Side-chain swaps in a minibinder against a peptidase A2 domain

The target is a peptidase A2 domain-containing protein from Acidimicrobiales, and the sequence used here may be one domain of it. Its site combines an exposed strand, a short helix and neighboring loops, with charged residues around a largely nonpolar surface.

Target sequence: MPPTWEYPHEDLGEPVHVDGSPVLRPVVPLIVTAGMPAVLGVIDSGSPISVANADLFALLGIDIDLDQPAYGIPLSVGGGFERTPVFLVDLELRPPAGIDQANARWSLHLGARRRWRLPFAVLLGQRGWFDSFPTRIDATSSTVELPGSAAARK

Starting binder, 63 residues: MDDDDDDRLSEEITVKTSDAAKFRELLLEYIPDIADNDPEDRQLVINIRRNDDGSLHVRVRVR

Predicted starting complex, target first:
């Protein structure tokens, strides 16, 4: 039976209220291109789609100004709407420390968002993450878990 | 005496017009000995931010 892939939540240094304990975020390490360090993806069950820093797409080999997206969607950004091109891309999920399994490679639709200021690179939503990985988020133990068998099937 | 395995490395790379292959090459050249190590073993993380002048700021850290 493959082991569970378990990741700790992380403090991303985001601003909090003046009484602010840090809020730990459920994150996973994503390999965008071979030979480079991982970026962080935040797991967000409240997001219907997955989006990423537009500047990341160059590392995926995509010129967001010239290449044809799979489709475009309007997204709310800071009180206004920004048209967001969506591309079909491959990402790899790096296993947790101590797990001797290959990266889990999978395809997802990923929207390119300009003017990204967040301390992580990818927001992983219902489409793109939860439709690919059974996921348990436990804030009391500050863990994100998925079955190693689900990672292995990729 | 800090028992500090956390290497607060910050790398800044200026790219005005991204060619995907050139951007990737510049990152691999500017994250030198760290990029040559398996990122999984070092648990390196990068974040990318576009500055107002159009350049890219890339920060690399050990988690």
């Amino acid at each position: 039976m493959p082991p569970t892939w378990e990741y700790p939540h992380e403090d991303l240094g985001e601003p909090v209220h003046v009484d602010g304990s840090p809020v730990l975020r459920p994150v996973v390490p994503l390999i965008v291109t071979a030979g480079m360090p991982a970026v962080l993806g935040v797991i967000d069950s409240g997001s219907p789609i997955s989006v990423a820093n537009a500047d990341l797409f160059a590392l995926l080999g995509i010129d967001i100004d010239l290449d044809q997206p799979a489709y475009g969607i309007p997204l709310s950004v800071g009180g206004g709407f920004e048209r967001t091109p969506v591309f079909l891309v491959d990402l790899e999920l790096r296993p947790p420390a101590g797990i001797d399994q290959a990266n889990a490679r999978w395809s997802l639709h990923l929207g390119a968002r300009r003017r990204w200021r967040l301390p992580f690179a990818v927001l992983l939503g219902q489409r793109g993450w939860f439709d690919s990985f059974p996921t348990r988020i436990d804030a009391t133990s500050s863990t994100v878990e998925l079955p190693g068998s689900a990672a292995a099937r990729k | 005496m800090d028992d500090d395995d956390d290497d607060r490395l910050s790398e800044e790379i200026t790219v005005k017009t991204s060619d995907a292959a050139k951007f990737r090459e510049l990152l691999l050249e500017y994250i030198p000995d760290i990029a040559d190590n398996d990122p999984e073993d070092r648990q390196l993380v990068i974040n990318i931010r576009r500055n107002d002048d159009g350049s890219l700021h890339v920060r690399v850290r050990v988690r």

All structures and outcomes here are computed, and none is measured in an experiment. Each round makes one or more swaps in the best design so far and is compared with it. Residues belong to the binder unless marked as the target's.

Round 1 makes A20->G in the second helix, and predicted affinity increases. The alanine rests against target A58, whereas glycine only grazes target A58 and L59. Elsewhere, Q43 meets target R94, and N47 moves its hydrogen bond from the backbone of target L118 to that of target F120. Removing the methyl may give the binder room to settle. G20 is carried forward.

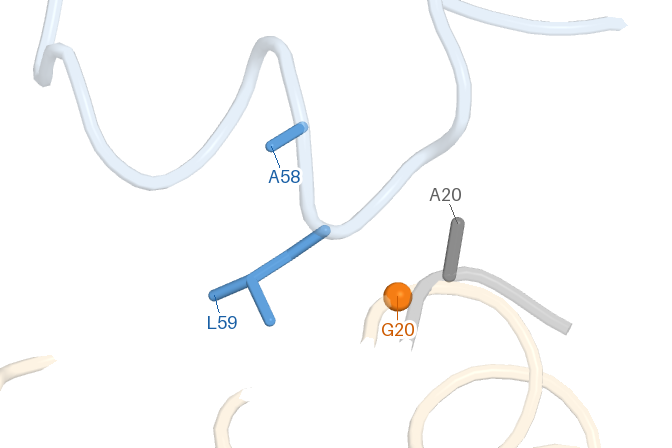
A20->G beside target A58 and L59, with the old binder laid onto the new pose, the old side chain gray, the new one orange and target residues blue. These views use one predicted model apiece and draw its polar contacts as dashes; only those that persist from model to model count as bonds in the text.

Round 2 tries P39->A in a loop, and the prediction is essentially unchanged. Neither residue keeps a lasting contact with the target, which may explain the indifference, although R50 gains a contact with target D55. The proline stays.

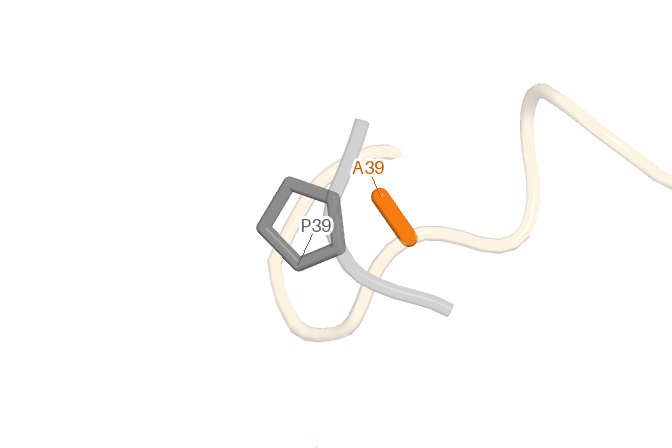
P39->A, with no target residue near enough to draw.

Round 3 combines D4->A, E25->R and N47->A, and the calculation disfavors it. Positions 4 and 25, in the first and second helices, make no persistent target contact before or after. In the second strand, N47 lies against target P119 and F120 and hydrogen bonds to the latter's backbone, all of which alanine loses. That is a plausible cost, but it cannot be separated from the two charge changes. None is kept.

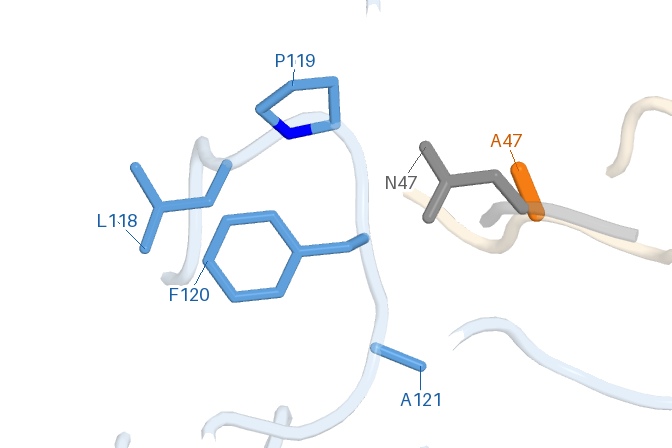
N47->A near target L118, P119, F120 and A121.

In round 4, V45->N in the second strand is predicted to destabilize the complex. Both side chains sit against target L40. Valine offers that leucine a hydrocarbon surface and suits a strand, while asparagine probably pays for putting a polar amide against a nonpolar neighbor. V45 remains.

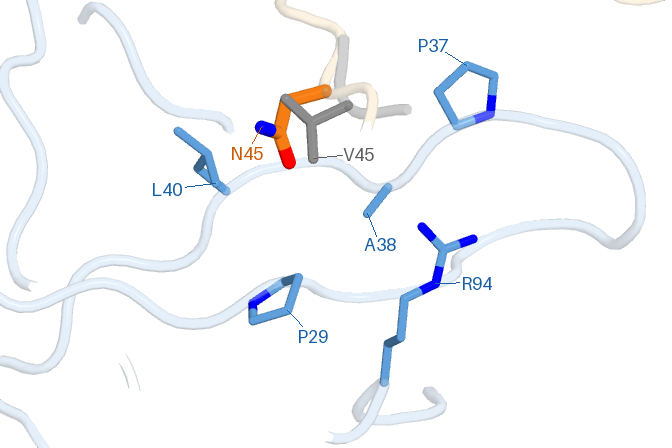
V45->N among target P29, P37, A38, L40 and R94.

Round 5 pairs I46->R with R61->Y and comes out far behind in the prediction. In the second strand, I46 touches target P37 and shares a backbone hydrogen bond with target A38. In the third, R61 forms a salt bridge with target E10. The variant cannot be placed reliably, so its contacts are unknown. Putting charge against a nonpolar surface and removing a salt bridge could each hurt, and both swaps are dropped.

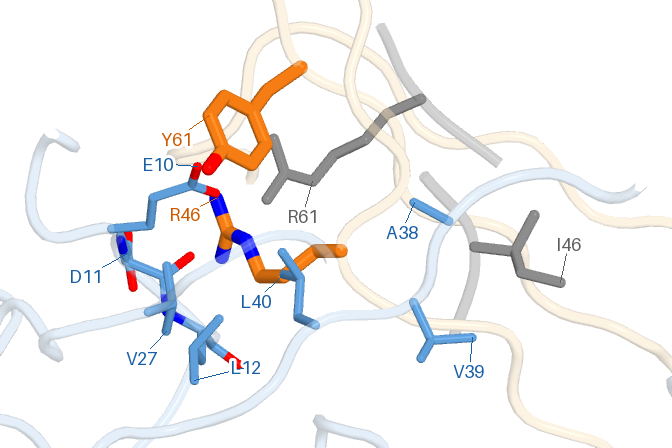
I46->R and R61->Y, laid onto the earlier design's pose, near target E10, D11, L12, A38, V39 and L40.

Round 6 brings together L44->V, N47->A and R63->L, and the set is predicted to stabilize the complex. In the second strand, L44 holds target A38 and R94 only through its backbone. The pose now shifts, and V44 nestles against target P37 and V39 while pairing its backbone with target A38 and L40. A47 keeps a contact with target P119 but lacks asparagine's hydrogen bond. At the chain's end, L63 gives up arginine's salt bridge with target E10 and lies against target E10 and L40. E40, in the loop before the second strand, also gains hydrogen bonds to target G35 and R94.

A compact, strand-favoring valine may improve the pairing, with leucine adding nonpolar cover nearby, but this round isolates neither. All three swaps are carried forward, including one that belonged to a losing set in round 3.

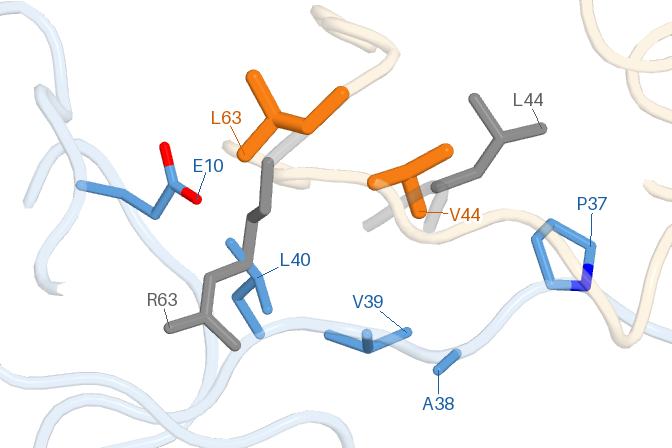
L44->V and R63->L with target E10 and P37 through L40, the old binder laid onto the new pose.

Round 7 makes E40->G, V44->W and R61->H, and predicted affinity decreases sharply. In a shifted pose, G40 loses the loop's bonds to target G35 and R94. W44 merely brushes target P37 and A38, without valine's backbone pairing. H61 trades a hydrogen bond to the backbone of target D11 for a glancing contact with target L40. Tryptophan may be too large here, but with three positions disrupted, the cause is uncertain. The set is discarded.

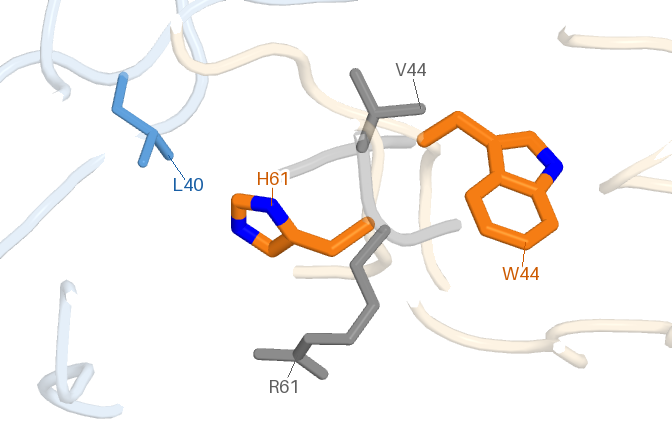
V44->W and R61->H with target L40, the old binder laid onto the new pose.

Round 8 tests V44->F alone, which the calculation strongly disfavors. Phenylalanine keeps the backbone bond to target A38 but loses the one to target L40, along with valine's contacts with target P37 and V39. E40 and R42 also lose bonds to target G35 and A38, respectively. Being nonpolar is apparently not enough, and the ring probably holds the two backbones apart. V44 stays.

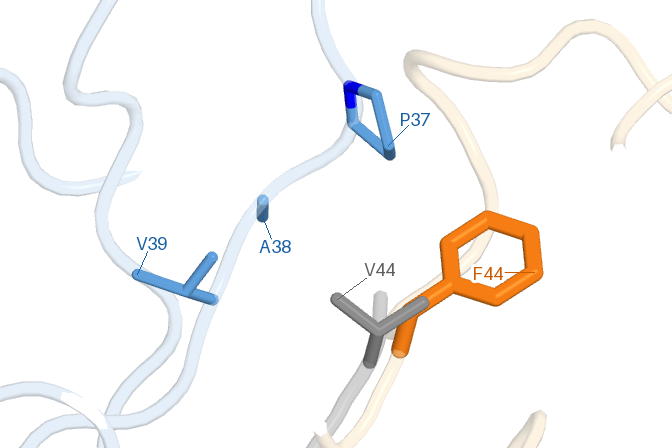
V44->F beside target P37, A38 and V39.

With E40->P and I46->L, round 9 is predicted to destabilize the complex greatly. Proline, which restricts the backbone and lacks an amide hydrogen, keeps none of the contacts of E40. In the best design so far, I46 touches target V39 and L56 and pairs with the backbone of target A121. L46 instead touches target P37 and V39 and pairs with target A38, suggesting that the strand has slipped. Either swap could drive this shift, and neither is kept.

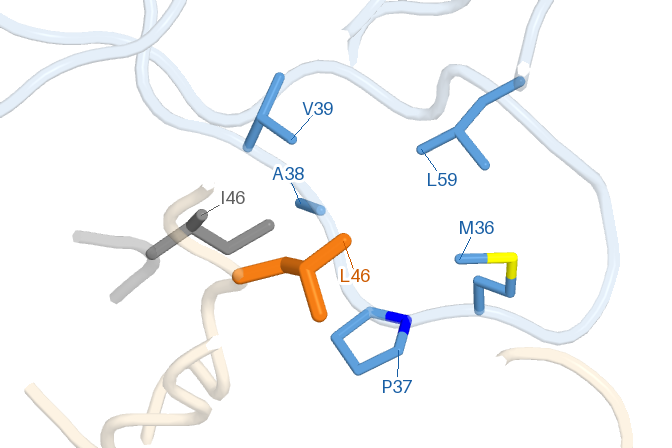
I46->L near target M36 through V39 and L59, the old binder laid onto the new pose.

Round 10 introduces R24->F and P39->D, and the pair falls far behind in the prediction. From the second helix, R24 lies along target M36 and L60 and hydrogen bonds to the backbone of target L59. Phenylalanine touches target G35 and M36, but its ring cannot donate that bond. D39 loses the light contact that proline now makes with target G35 through P37, and L27 and L28 lose contacts too. The helix and loop may both be loosened, and the pair is dropped.

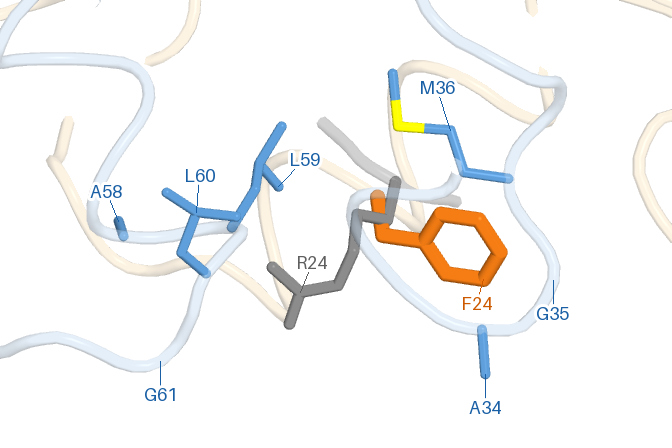
R24->F with target A34 through M36 and A58 through G61.

Round 11 makes L63->K, and predicted affinity decreases steeply. Lysine forms a salt bridge with target E10 but gives up leucine's contact with target L40. The pose shifts, and E40 loses its bonds to target G35 and R94. This single swap suggests that nonpolar contact here is worth more than an exposed charge pair, for which water competes. L63 is retained.

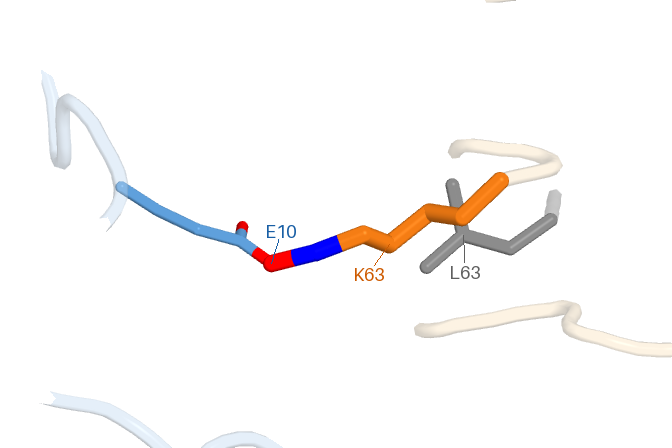
L63->K beside target E10, the old binder laid onto the new pose.

Round 12 combines R24->E, P39->A and Q43->L and is disfavored by the calculation. E24 only skims target M36, losing arginine's hydrogen bond, and A39 makes no lasting contact. At the start of the second strand, Q43 touches target A38 and L40 and hydrogen bonds to target R94. In the altered pose, L43 touches target P37 and pairs with the backbone of target A38. The lost side-chain hydrogen bonds may outweigh the new contacts, though the swaps are not separated. None is adopted.

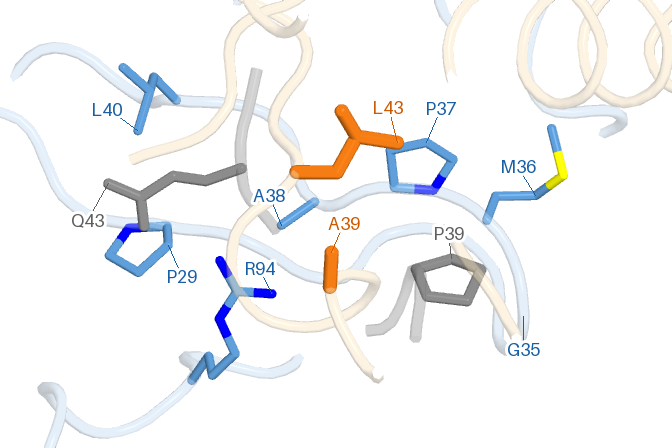
Q43->L and P39->A near target P29, G35 through A38, L40 and R94.

In round 13, G20->Q is predicted to destabilize the complex substantially. Glutamine reaches target L59 and G61, making firmer contact than glycine does. However, R24 loses its hold on target L59 and L60, and I48 loses a contact with target N53. Since alanine also trails glycine, a side chain here probably crowds out better interactions nearby. G20 stays.

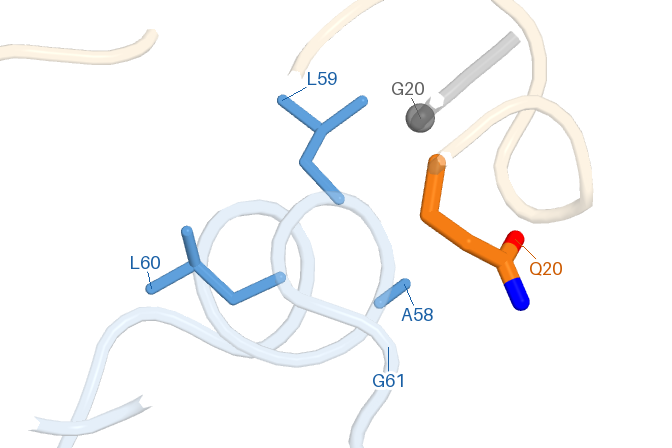
G20->Q beside target A58, L59, L60 and G61.

Round 14 tries R42->I and I46->W, and the calculation heavily disfavors them. Beforehand, loop residue R42 bonds to target A38 and R94 through its backbone, while I46 fits against target V39 and L56. The variant has no dependable pose, so new contacts cannot explain the result. Tryptophan may overfill the space, but that is conjecture. Both swaps are discarded.

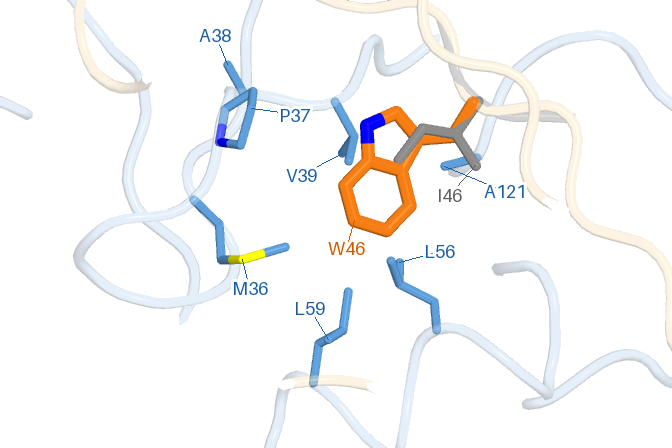
I46->W among target M36 through V39, L56, L59 and A121.

Round 15 makes L27->R in the second helix and comes out far behind in the prediction. Leucine covers target M36 and P37, whereas the arginine variant finds no trustworthy placement. A long, charged side chain is presumably a poor match for this nonpolar patch. L27 remains.

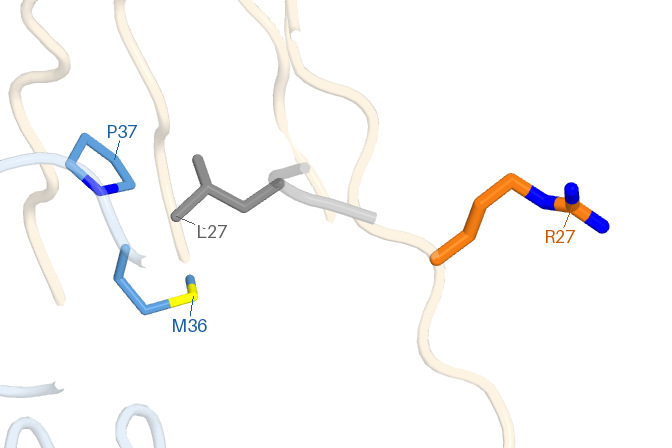
L27->R, laid onto the earlier design's pose, beside target M36 and P37.

Round 16 pairs R42->A with I46->L, and predicted affinity increases. A42 preserves the backbone bonds to target A38 and R94, so these do not require arginine. L46 keeps its contact with target V39 and its pairing with target A121, though it no longer touches target L56. The contacts do not explain the gain. Removing positive charge near target R94 may help, but neither swap is tested alone. Leucine is evidently tolerated in this setting, which casts suspicion on the proline in round 9. Both swaps are kept.

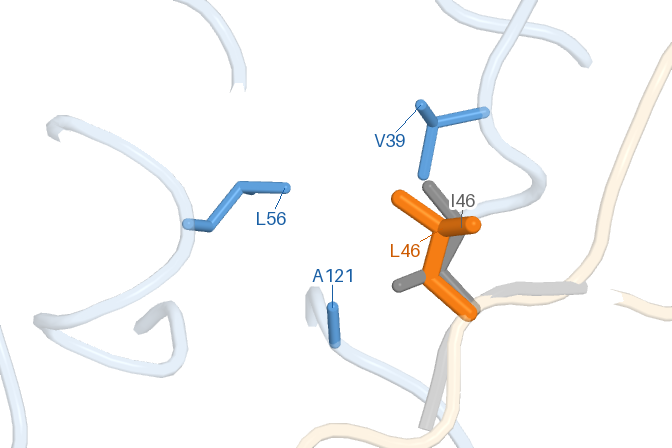
I46->L with target V39, L56 and A121.

The best design overall is the one from round 16, carrying A20->G, R42->A, L44->V, I46->L, N47->A and R63->L. It comes out far ahead of the start in the prediction, and its interface is modelled with confidence.

Final sequence: MDDDDDDRLSEEITVKTSDGAKFRELLLEYIPDIADNDPEDAQVVLAIRRNDDGSLHVRVRVL

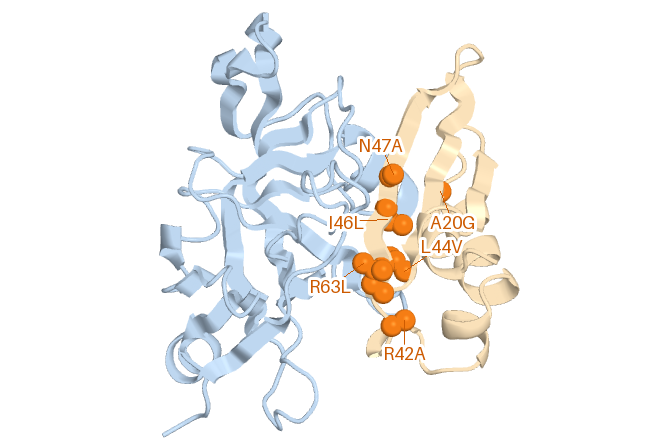
The whole final complex, with the target pale blue, the binder pale orange and side chains that differ from the start as orange spheres.

Against this target, the predictions favor a binder that pairs its backbone at positions 42, 44 and 46 with target A38, L40 and A121, and lines that stretch with modest nonpolar side chains. These are valine at 44 against target P37 and V39, valine at 45 against target L40, and leucine or isoleucine at 46. E40 and Q43 secure one end near target G35 and R94. At the other, I48 lies on the target helix and R50 forms a salt bridge with target D55, though neither is varied here.

On the second helix, the predictions favor glycine at 20, arginine at 24 to reach the backbone of target L59, and leucine at 27 over target M36 and P37. At 63, they prefer leucine against target L40 to a salt bridge. They argue against added bulk at 20, an aromatic ring at 44, a polar amide at 45 and positive charge at 27 or 63, and, less certainly because those swaps come in pairs, against very large or charged side chains at 46.